# A nanobody against a heavy-metal-associated domain

The target, a heavy-metal-associated domain-containing protein from Winogradskyella: MSLISNKVVPGKEGQVFGTNAKLSKDLEKIRQKILTVPGVNHVTINEHVFPRELKVCTDCLVELKAIEDVVIPLGFHVVPKEAFDF

The starting binder, a nanobody (VHH): QVQLQESGGGLVQPGGSLRLSCTASESIDSFDVVGWYRQISGKERELVARIYTDDGDTDYSDSVKGRFTITRDNTKNTVYLQMNSLKRGDTAVYYCNAFLIRPGTALTIWGQGTQVTVSS

In silico complex, binder last:
Amino acid sequence: MSLISNKVVPGKEGQVFGTNAKLSKDLEKIRQKILTVPGVNHVTINEHVFPRELKVCTDCLVELKAIEDVVIPLGFHVVPKEAFDF
Amino acid sequence: QVQLQESGGGLVQPGGSLRLSCTASESIDSFDVVGWYRQISGKERELVARIYTDDGDTDYSDSVKGRFTITRDNTKNTVYLQMNSLKRGDTAVYYCNAFLIRPGTALTIWGQGTQVTVSS
């Protein structure tokens, strides 16, 4: 379980987010921004799926909103993969 | 409640053409992506084409590249799939799909499907 009460749970599994960003350059900007959130230690990109994904690993409980909010100024959004209904 | 309405399916001979329409109950620009999927009998639903609303870029499955074209008309809240050089293997139910990500939410909307049959 990667989420509890709107927080990312620390651990090696990480939390997968989907994004409406498509281009590698935009995904890299998003990755770098998420890395600035206190507690985030690792972010990986999967650009071979639709929607594109970022996996976020943390050292501690990190507010989901803190991750989502740092992305907004870039003109994109991220949401937990569990929010999708494909 | 956002709704998608497909139209334009039917029976066509191999080599023929058909245009599908997908009309949304709100502006196409309110979504991140609008597209077409199909389900060939006995198979999983698969991508046909999608259009990204921000820049108009498109993706096509390899099986339809060069034959199918996705376009949009924002004044009619409509996305089209022009299908040329149809083959019997294109027989399927075609579904419109819209996709949107916003803070705290993801929305995936499917239409009801329209049958396309390619047969002599």

Residues are numbered sequentially along each chain, not by an antibody scheme. The site on the target includes strand residues Gly18, Thr19 and Val79, a loop carrying Asn20 and Lys22, another carrying Phe50 and Pro51, and the C-terminal tail from Ala83 to Phe86. The binder's CDR1 and CDR2 loops meet Asn20, Lys22 and Phe50, while its CDR3 stretches from the strands to the tail.

Every structure and binding outcome here is a computer prediction, not a measurement. Each round edits the baseline, the best design up to that point, and is compared with it.

## CDR3 and the edges of the site

Round 1 makes Gly104Asp, and predicted affinity decreases sharply. The binder's Gly104, in CDR3, only grazes the target's Glu68 and Val79, and the variant cannot be placed reliably on the target. Aspartate may be repelled by Glu68, or the loop may need glycine's backbone freedom.

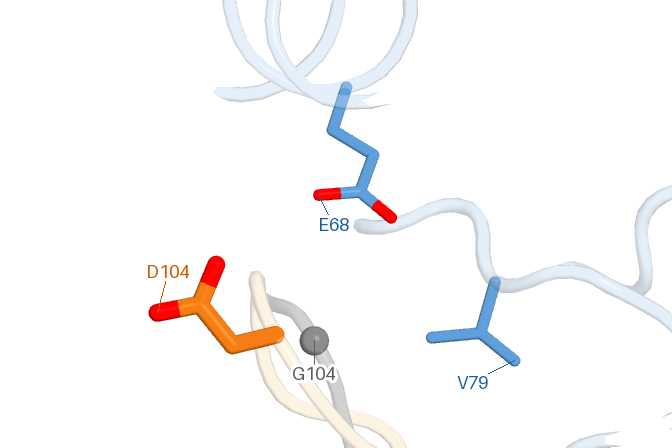
Gly104Asp near the target's Glu68 and Val79, with the old side chain in gray, the new one in orange and target residues in blue. The close-ups each come from a single predicted structure, whose polar contacts are dashed; a bond that most other predictions lack is treated as absent in the text.

Round 2 combines Arg102Tyr, Gly104Asp and Thr108Lys in CDR3, giving a far poorer predicted binder. In the baseline, Arg102 brushes the target's Asn20, His77 and Val79, and Thr108 rests against its Asp85 and Phe86. Again no dependable complex emerges. Gly104Asp does that alone, so we learn little about its companions.

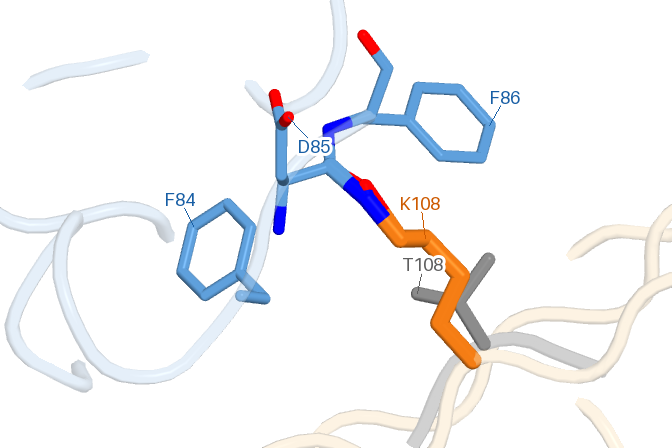
Thr108Lys beside the target's Phe84, Asp85 and Phe86.

Round 3 tries Phe99Val, and predicted affinity falls steeply. The binder's Phe99, at the start of CDR3, sits among the target's Phe50, Pro51, Phe84 and Phe86. With valine there is no trustworthy arrangement of the two proteins. It is hydrophobic too, but probably too short to fill this aromatic cluster.

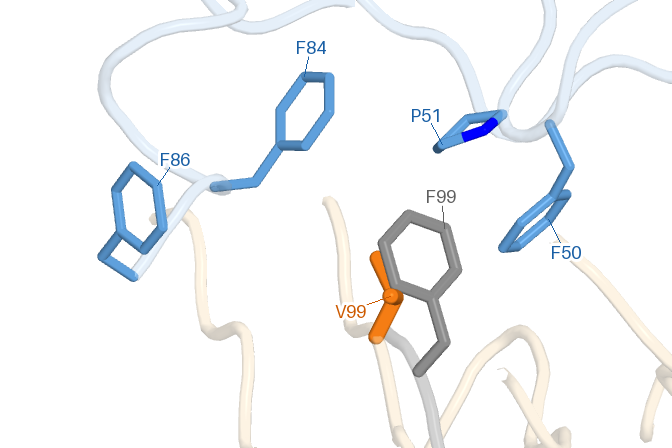
Phe99Val among the target's Phe50, Pro51, Phe84 and Phe86.

Round 4 edits all three loops with Asp32Leu, Asp57Glu and Ile101His, and the result is a much poorer predicted binder. In the baseline, Asp32 hydrogen-bonds to the target's Asn20, Asp57 forms a salt bridge with its Lys22, and Ile101 lies across its Thr19, Asn20, His77, Val79 and Phe84. The variant has no reliable placement. Leucine cannot keep the hydrogen bond and histidine brings polarity to a partly greasy patch, but the effects cannot be separated.

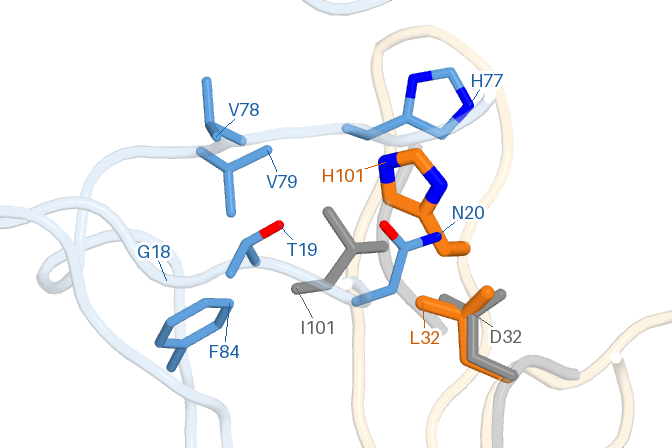
Ile101His and Asp32Leu laid onto the earlier design's pose, with target residues including Asn20, His77 and Val79.

With Asp57Ser, Ile101Ser and Ala106Phe in round 5, predicted affinity decreases. Ser57 trades the salt bridge to the target's Lys22 for a hydrogen bond. Ser101 keeps only the target's Asn20, to which it hydrogen-bonds, while the binder's Asp32 loses that partner. Phe106, in CDR3, reaches the target's Gly18, Thr19, Pro51 and Val79 as well as Phe84. The ring seems to take over some of isoleucine's surface without making up for the losses.

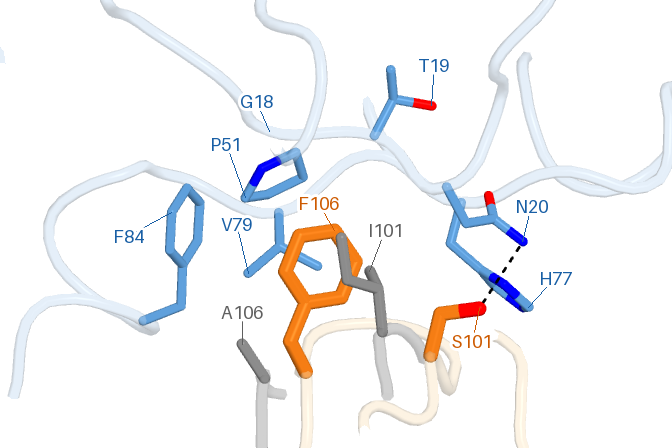
Ala106Phe and Ile101Ser, with target residues including Thr19, Asn20, Val79 and Phe84.

## Around the target's Phe50 and its neighbors

Round 6 makes Val33Thr, which is a better predicted binder. This CDR1 position touches the target's Phe50 before and after, and the binder's Asp57 loses its close packing with the target's Lys22 but keeps the salt bridge. Threonine has nearly valine's shape, with a hydroxyl replacing a methyl, which might suit a partly exposed spot. The contacts themselves do not explain the gain. Thr33 joins the baseline.

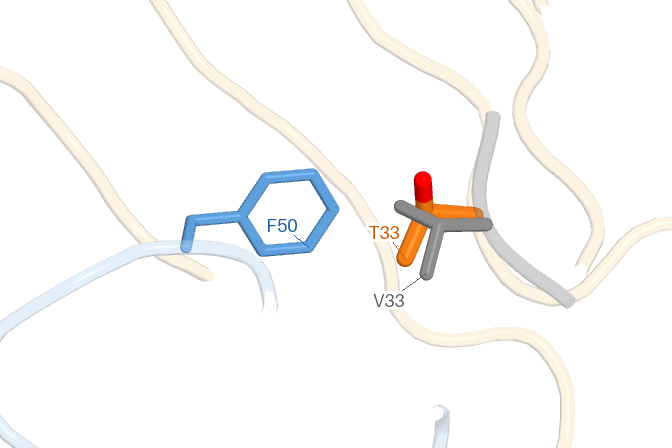
Val33Thr next to the target's Phe50.

In round 7, Thr108Tyr lowers predicted affinity. Like threonine, the tyrosine touches the target's Phe86, and it gains no new partner. Meanwhile the binder's Phe99 loses the target's Phe86, and its Pro103 loses the target's Ile72. In this version of CDR3, the larger ring appears to disturb the loop's fit.

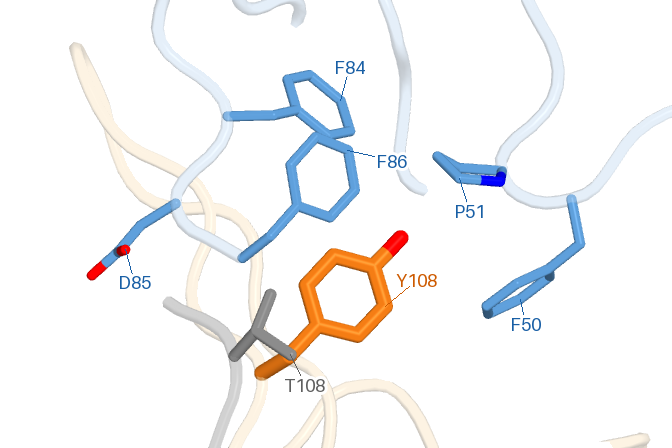
Thr108Tyr with the target's Phe50, Pro51 and Phe84 to Phe86.

Round 8 tests Arg50Tyr in CDR2 and leaves predicted affinity about the same. Either side chain lies against the target's Phe50, and the binder's framework Trp110 gains a hydrogen bond to the backbone of the target's Asp85. Contact with the ring may matter more here than charge. The baseline keeps arginine.

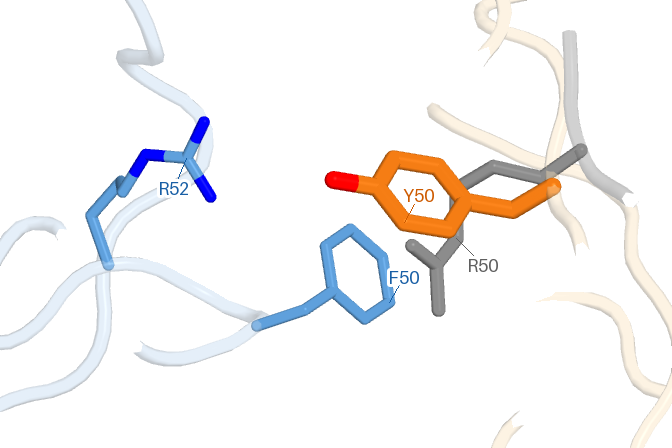
Arg50Tyr beside the target's Phe50 and Arg52.

Round 9 brings together Tyr52Phe, Asp57Gln and Ile101Tyr, and predicted affinity drops a long way. The binder's Tyr52, in CDR2, normally contacts the target's Lys22 and Phe50. The edits remove its hydroxyl, take away the charge that pairs Asp57 with Lys22, and put a bulky ring against the target's strands. Any of these could be why no convincing complex forms.

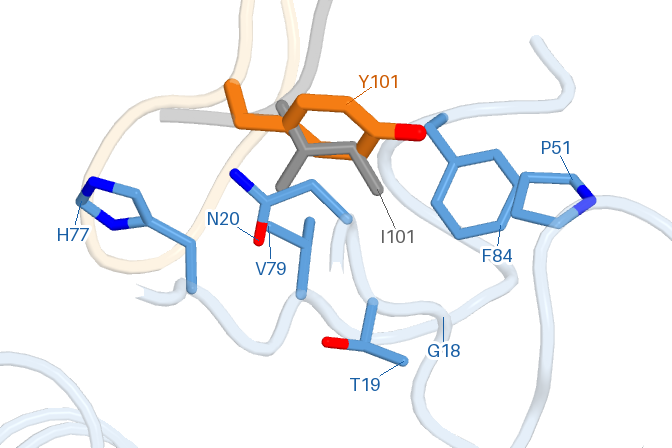
Ile101Tyr, with target residues including Thr19, Asn20, His77 and Val79.

Round 10 makes Phe99Ile, a far poorer predicted binder. Isoleucine is larger than the valine of round 3, yet the binder again finds no dependable position. Together the two single edits suggest that the target's Phe50, Pro51 and tail phenylalanines need a flat ring, which a branched aliphatic chain cannot imitate.

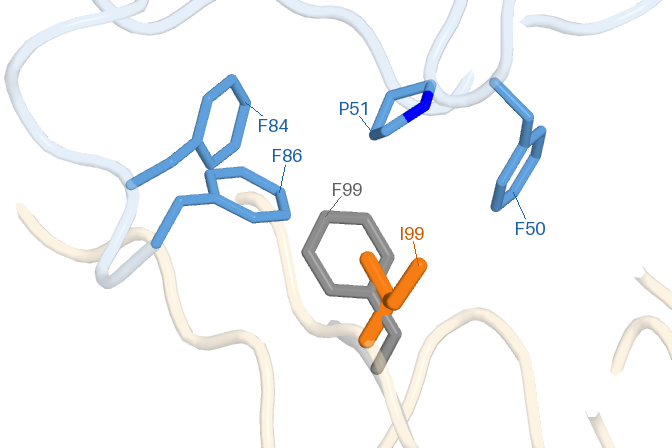
Phe99Ile among the target's Phe50, Pro51, Phe84 and Phe86.

Round 11 takes Ala106Phe on its own, and predicted affinity decreases. Alanine touches the target's Ala83 and Phe84, whereas phenylalanine touches Val79 and Phe84. The binder's Phe99 and Ile101 both lose Phe84, and its Pro103 loses the target's Ile72. The likely lesson is that a big side chain can win a contact for itself while displacing its neighbors.

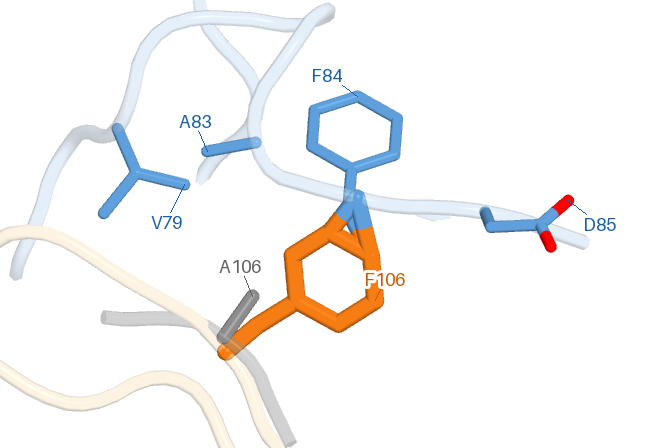
Ala106Phe near the target's Val79, Ala83, Phe84 and Asp85.

Thr33Pro, in round 12, yields a much poorer predicted binder. Threonine sits against the target's Phe50, but the proline variant cannot be docked with confidence. Proline restricts the backbone and has no amide hydrogen, so it may distort the end of CDR1 in a way that valine and threonine do not.

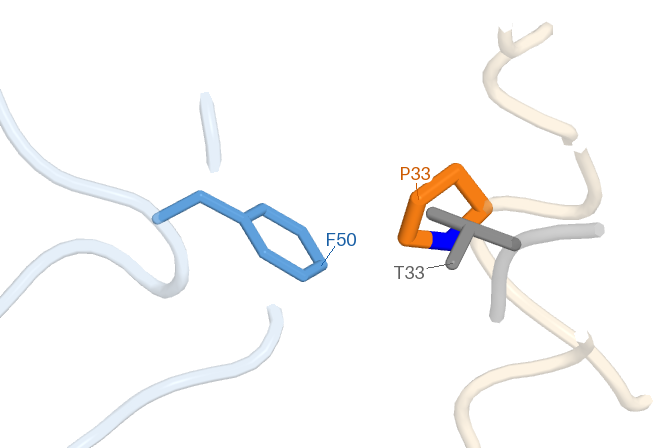
Thr33Pro next to the target's Phe50.

## The Lys22 loop and the tail

Round 13 makes Asp57Tyr in CDR2, and predicted affinity increases. The salt bridge from this position disappears, and the ring instead lies along the target's Lys22 and Leu23. The binder's Asp54 now forms a salt bridge with Lys22, although its Ile101 loses the target's Phe84 and its Pro103 loses Ile72. Lysine has a greasy stem and a charged tip, and this arrangement plausibly serves both. Tyr57 is carried forward.

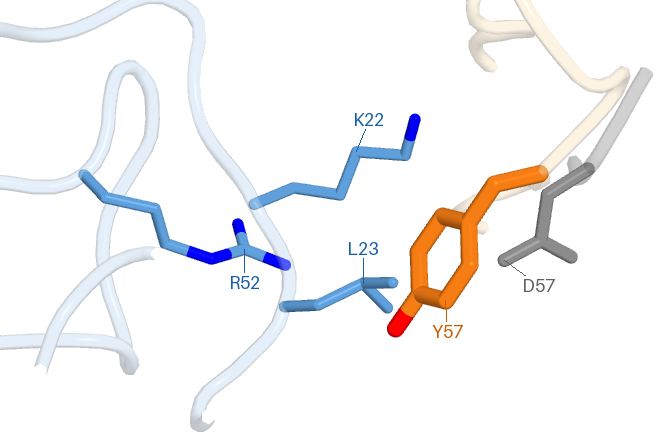
Asp57Tyr with the target's Lys22, Leu23 and Arg52.

Round 14 combines Ile101Met, Leu107Arg and Thr108Tyr in CDR3, producing a better predicted binder. Compared with isoleucine, the flexible Met101 gives up the target's Pro51 but adds Gly18 and Phe84. Arg107 only skims the target's Asp85, where leucine had no lasting contact. Tyr108 now meets the target's Phe50 and Phe84 as well as Phe86. The backbones of the binder's Tyr108 and Ala106 both hydrogen-bond to that of the target's Asp85, and Ala106 also reaches Val79.

Thr108Tyr alone was unfavorable in round 7, so its effect seems to depend on the surrounding sequence. No single edit can take the credit, and all three enter the baseline.

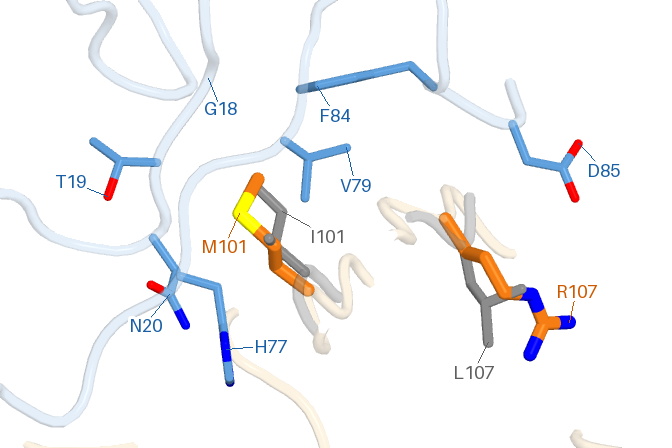
Ile101Met and Leu107Arg, with target residues including Gly18, Val79, Phe84 and Asp85.

Round 15 introduces Asp32Glu, Asp55Tyr and Arg107Lys, and predicted affinity goes down. Glu32 keeps the hydrogen bond to the target's Asn20, and Lys107 settles against its Asp85. Tyr55, in CDR2, contacts the target's Lys22 and Leu23 and hydrogen-bonds to Asp26 and the Lys22 backbone. However, the salt bridges from the binder's Asp55 and Asp54 to Lys22 both vanish, and its Met101 loses the target's Gly18. The lost charge pairing may outweigh the new contacts, though no edit is tested alone.

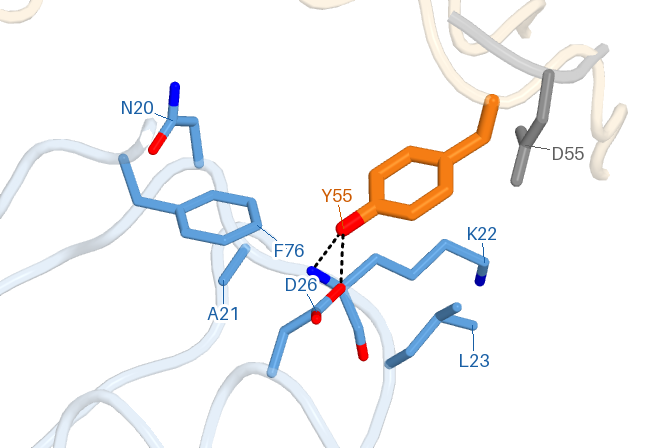
Asp55Tyr, with target residues including Lys22, Leu23 and Asp26.

## CDR3 between the strands and the tail

Round 16, with Asp54Gln, Phe99Trp and Met101His, gives a far poorer predicted binder. The edits remove a charge that pairs with the target's Lys22, enlarge the ring beside its Phe50, Pro51 and Phe84, and put a polar ring against its strands. No reliable complex results. Tryptophan may be too large, but histidine at 101 was also part of the poor variant in round 4.

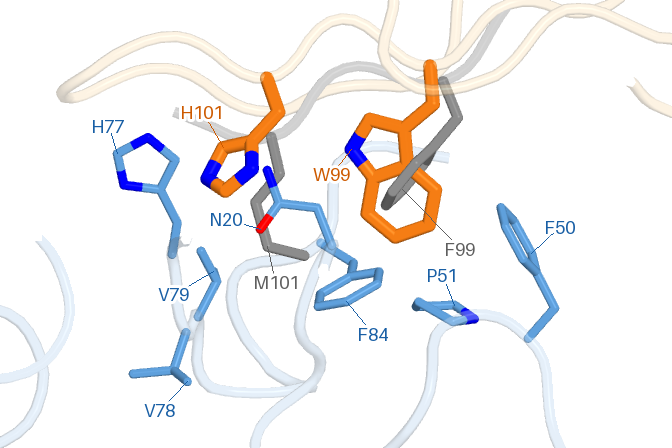
Met101His and Phe99Trp laid onto the earlier design's pose, with target residues including Phe50, Pro51, Val79 and Phe84.

In round 17, Met101Leu, Arg102Phe and Tyr108Asp reduce predicted affinity greatly. In the baseline, Met101 spreads over the target's strands, Arg102 lightly meets its His77 and Val79, and Tyr108 sits among its phenylalanines. The variant's placement is too uncertain to read. Asp108 is a natural suspect, since it replaces a ring with a negative charge near the target's Asp85, but the other edits may contribute.

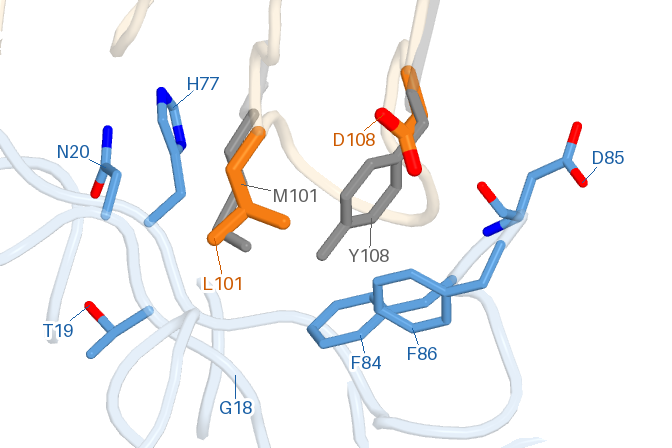
Met101Leu and Tyr108Asp, with target residues including Thr19, His77, Phe84, Asp85 and Phe86.

Round 18 makes Ala106Trp, and predicted affinity decreases markedly. Tryptophan keeps the target's Phe84 and the backbone bond to Asp85, and exchanges Val79 for Gly18, Pro51 and Lys81. But the binder's Met101 loses Phe84, and its Tyr108 loses the backbone bond to Asp85. As in round 11, bulk here seems to pry neighboring residues off the tail.

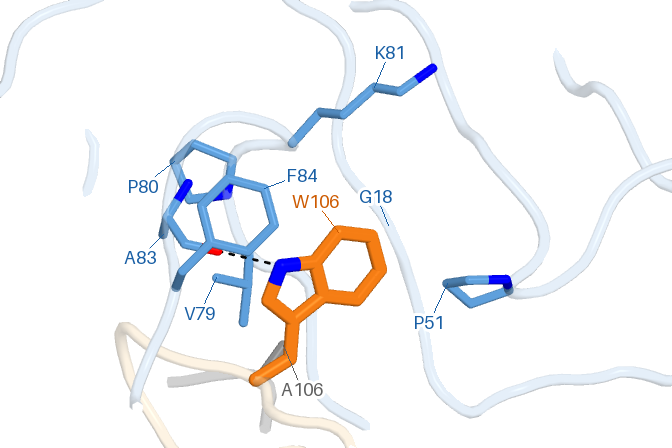
Ala106Trp, with target residues including Gly18, Pro51, Lys81 and Phe84.

Round 19 tests Tyr108Phe, and predicted affinity is essentially unchanged. Phenylalanine keeps the contacts with the target's Phe50, Phe84 and Phe86 and the backbone bond to Asp85, although the binder's Phe99 loses Phe84. The ring, then, appears to matter more than the hydroxyl. The baseline retains tyrosine.

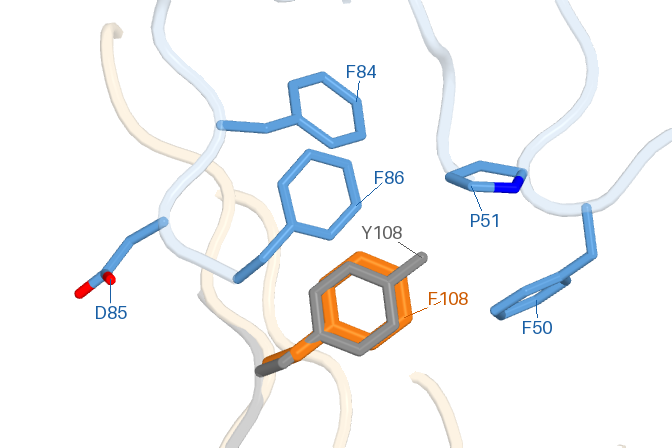
Tyr108Phe with the target's Phe50, Pro51 and Phe84 to Phe86.

## The whole interface

The best design is the one from round 14, carrying Val33Thr, Asp57Tyr, Ile101Met, Leu107Arg and Thr108Tyr. It is a far better predicted binder than the starting nanobody, and its interface is modelled with confidence.

Its sequence: QVQLQESGGGLVQPGGSLRLSCTASESIDSFDTVGWYRQISGKERELVARIYTDDGYTDYSDSVKGRFTITRDNTKNTVYLQMNSLKRGDTAVYYCNAFLMRPGTARYIWGQGTQVTVSS

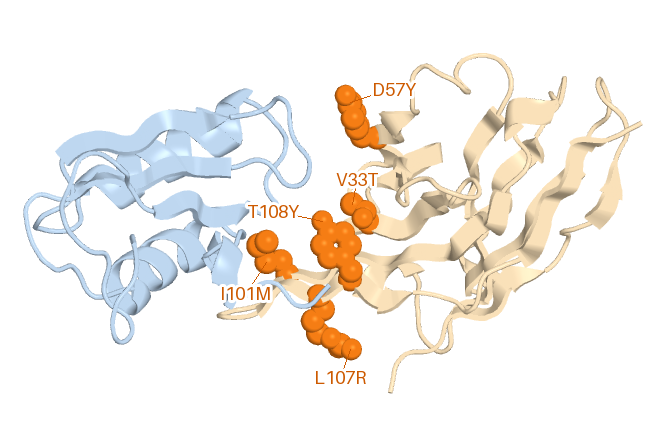
The final complex, with the target in pale blue, the binder in pale orange and side chains that differ from the start as orange spheres.

Against the target's Phe50, Pro51 and tail phenylalanines, the predictions favor phenylalanine at binder position 99 and, in the final CDR3, tyrosine or phenylalanine at 108. They favor a small alanine at 106, which seems to let the binder's backbone pair with the target's Asp85. Over the strands, a flexible hydrophobic methionine at 101 is favored as part of a set with Arg107 and Tyr108.

Around the target's Lys22, the favored arrangement is tyrosines at binder positions 52 and 57 along the side chain, with aspartates at 54 and 55 for its charge. The binder's Asp32 supplies a hydrogen bond to the target's Asn20. Beside the target's Phe50, threonine is preferred at binder position 33, and either arginine or tyrosine serves at 50.

The predictions disfavor branched aliphatic residues at binder position 99, large rings at 106, aspartate at 104 and proline at 33. Histidine or tyrosine at 101 and aspartate at 108 are also doubtful, though they appear only alongside other edits. Throughout, a new contact tends to be a poor bargain when it costs the binder its hold on the target's tail or its charge pairing with Lys22.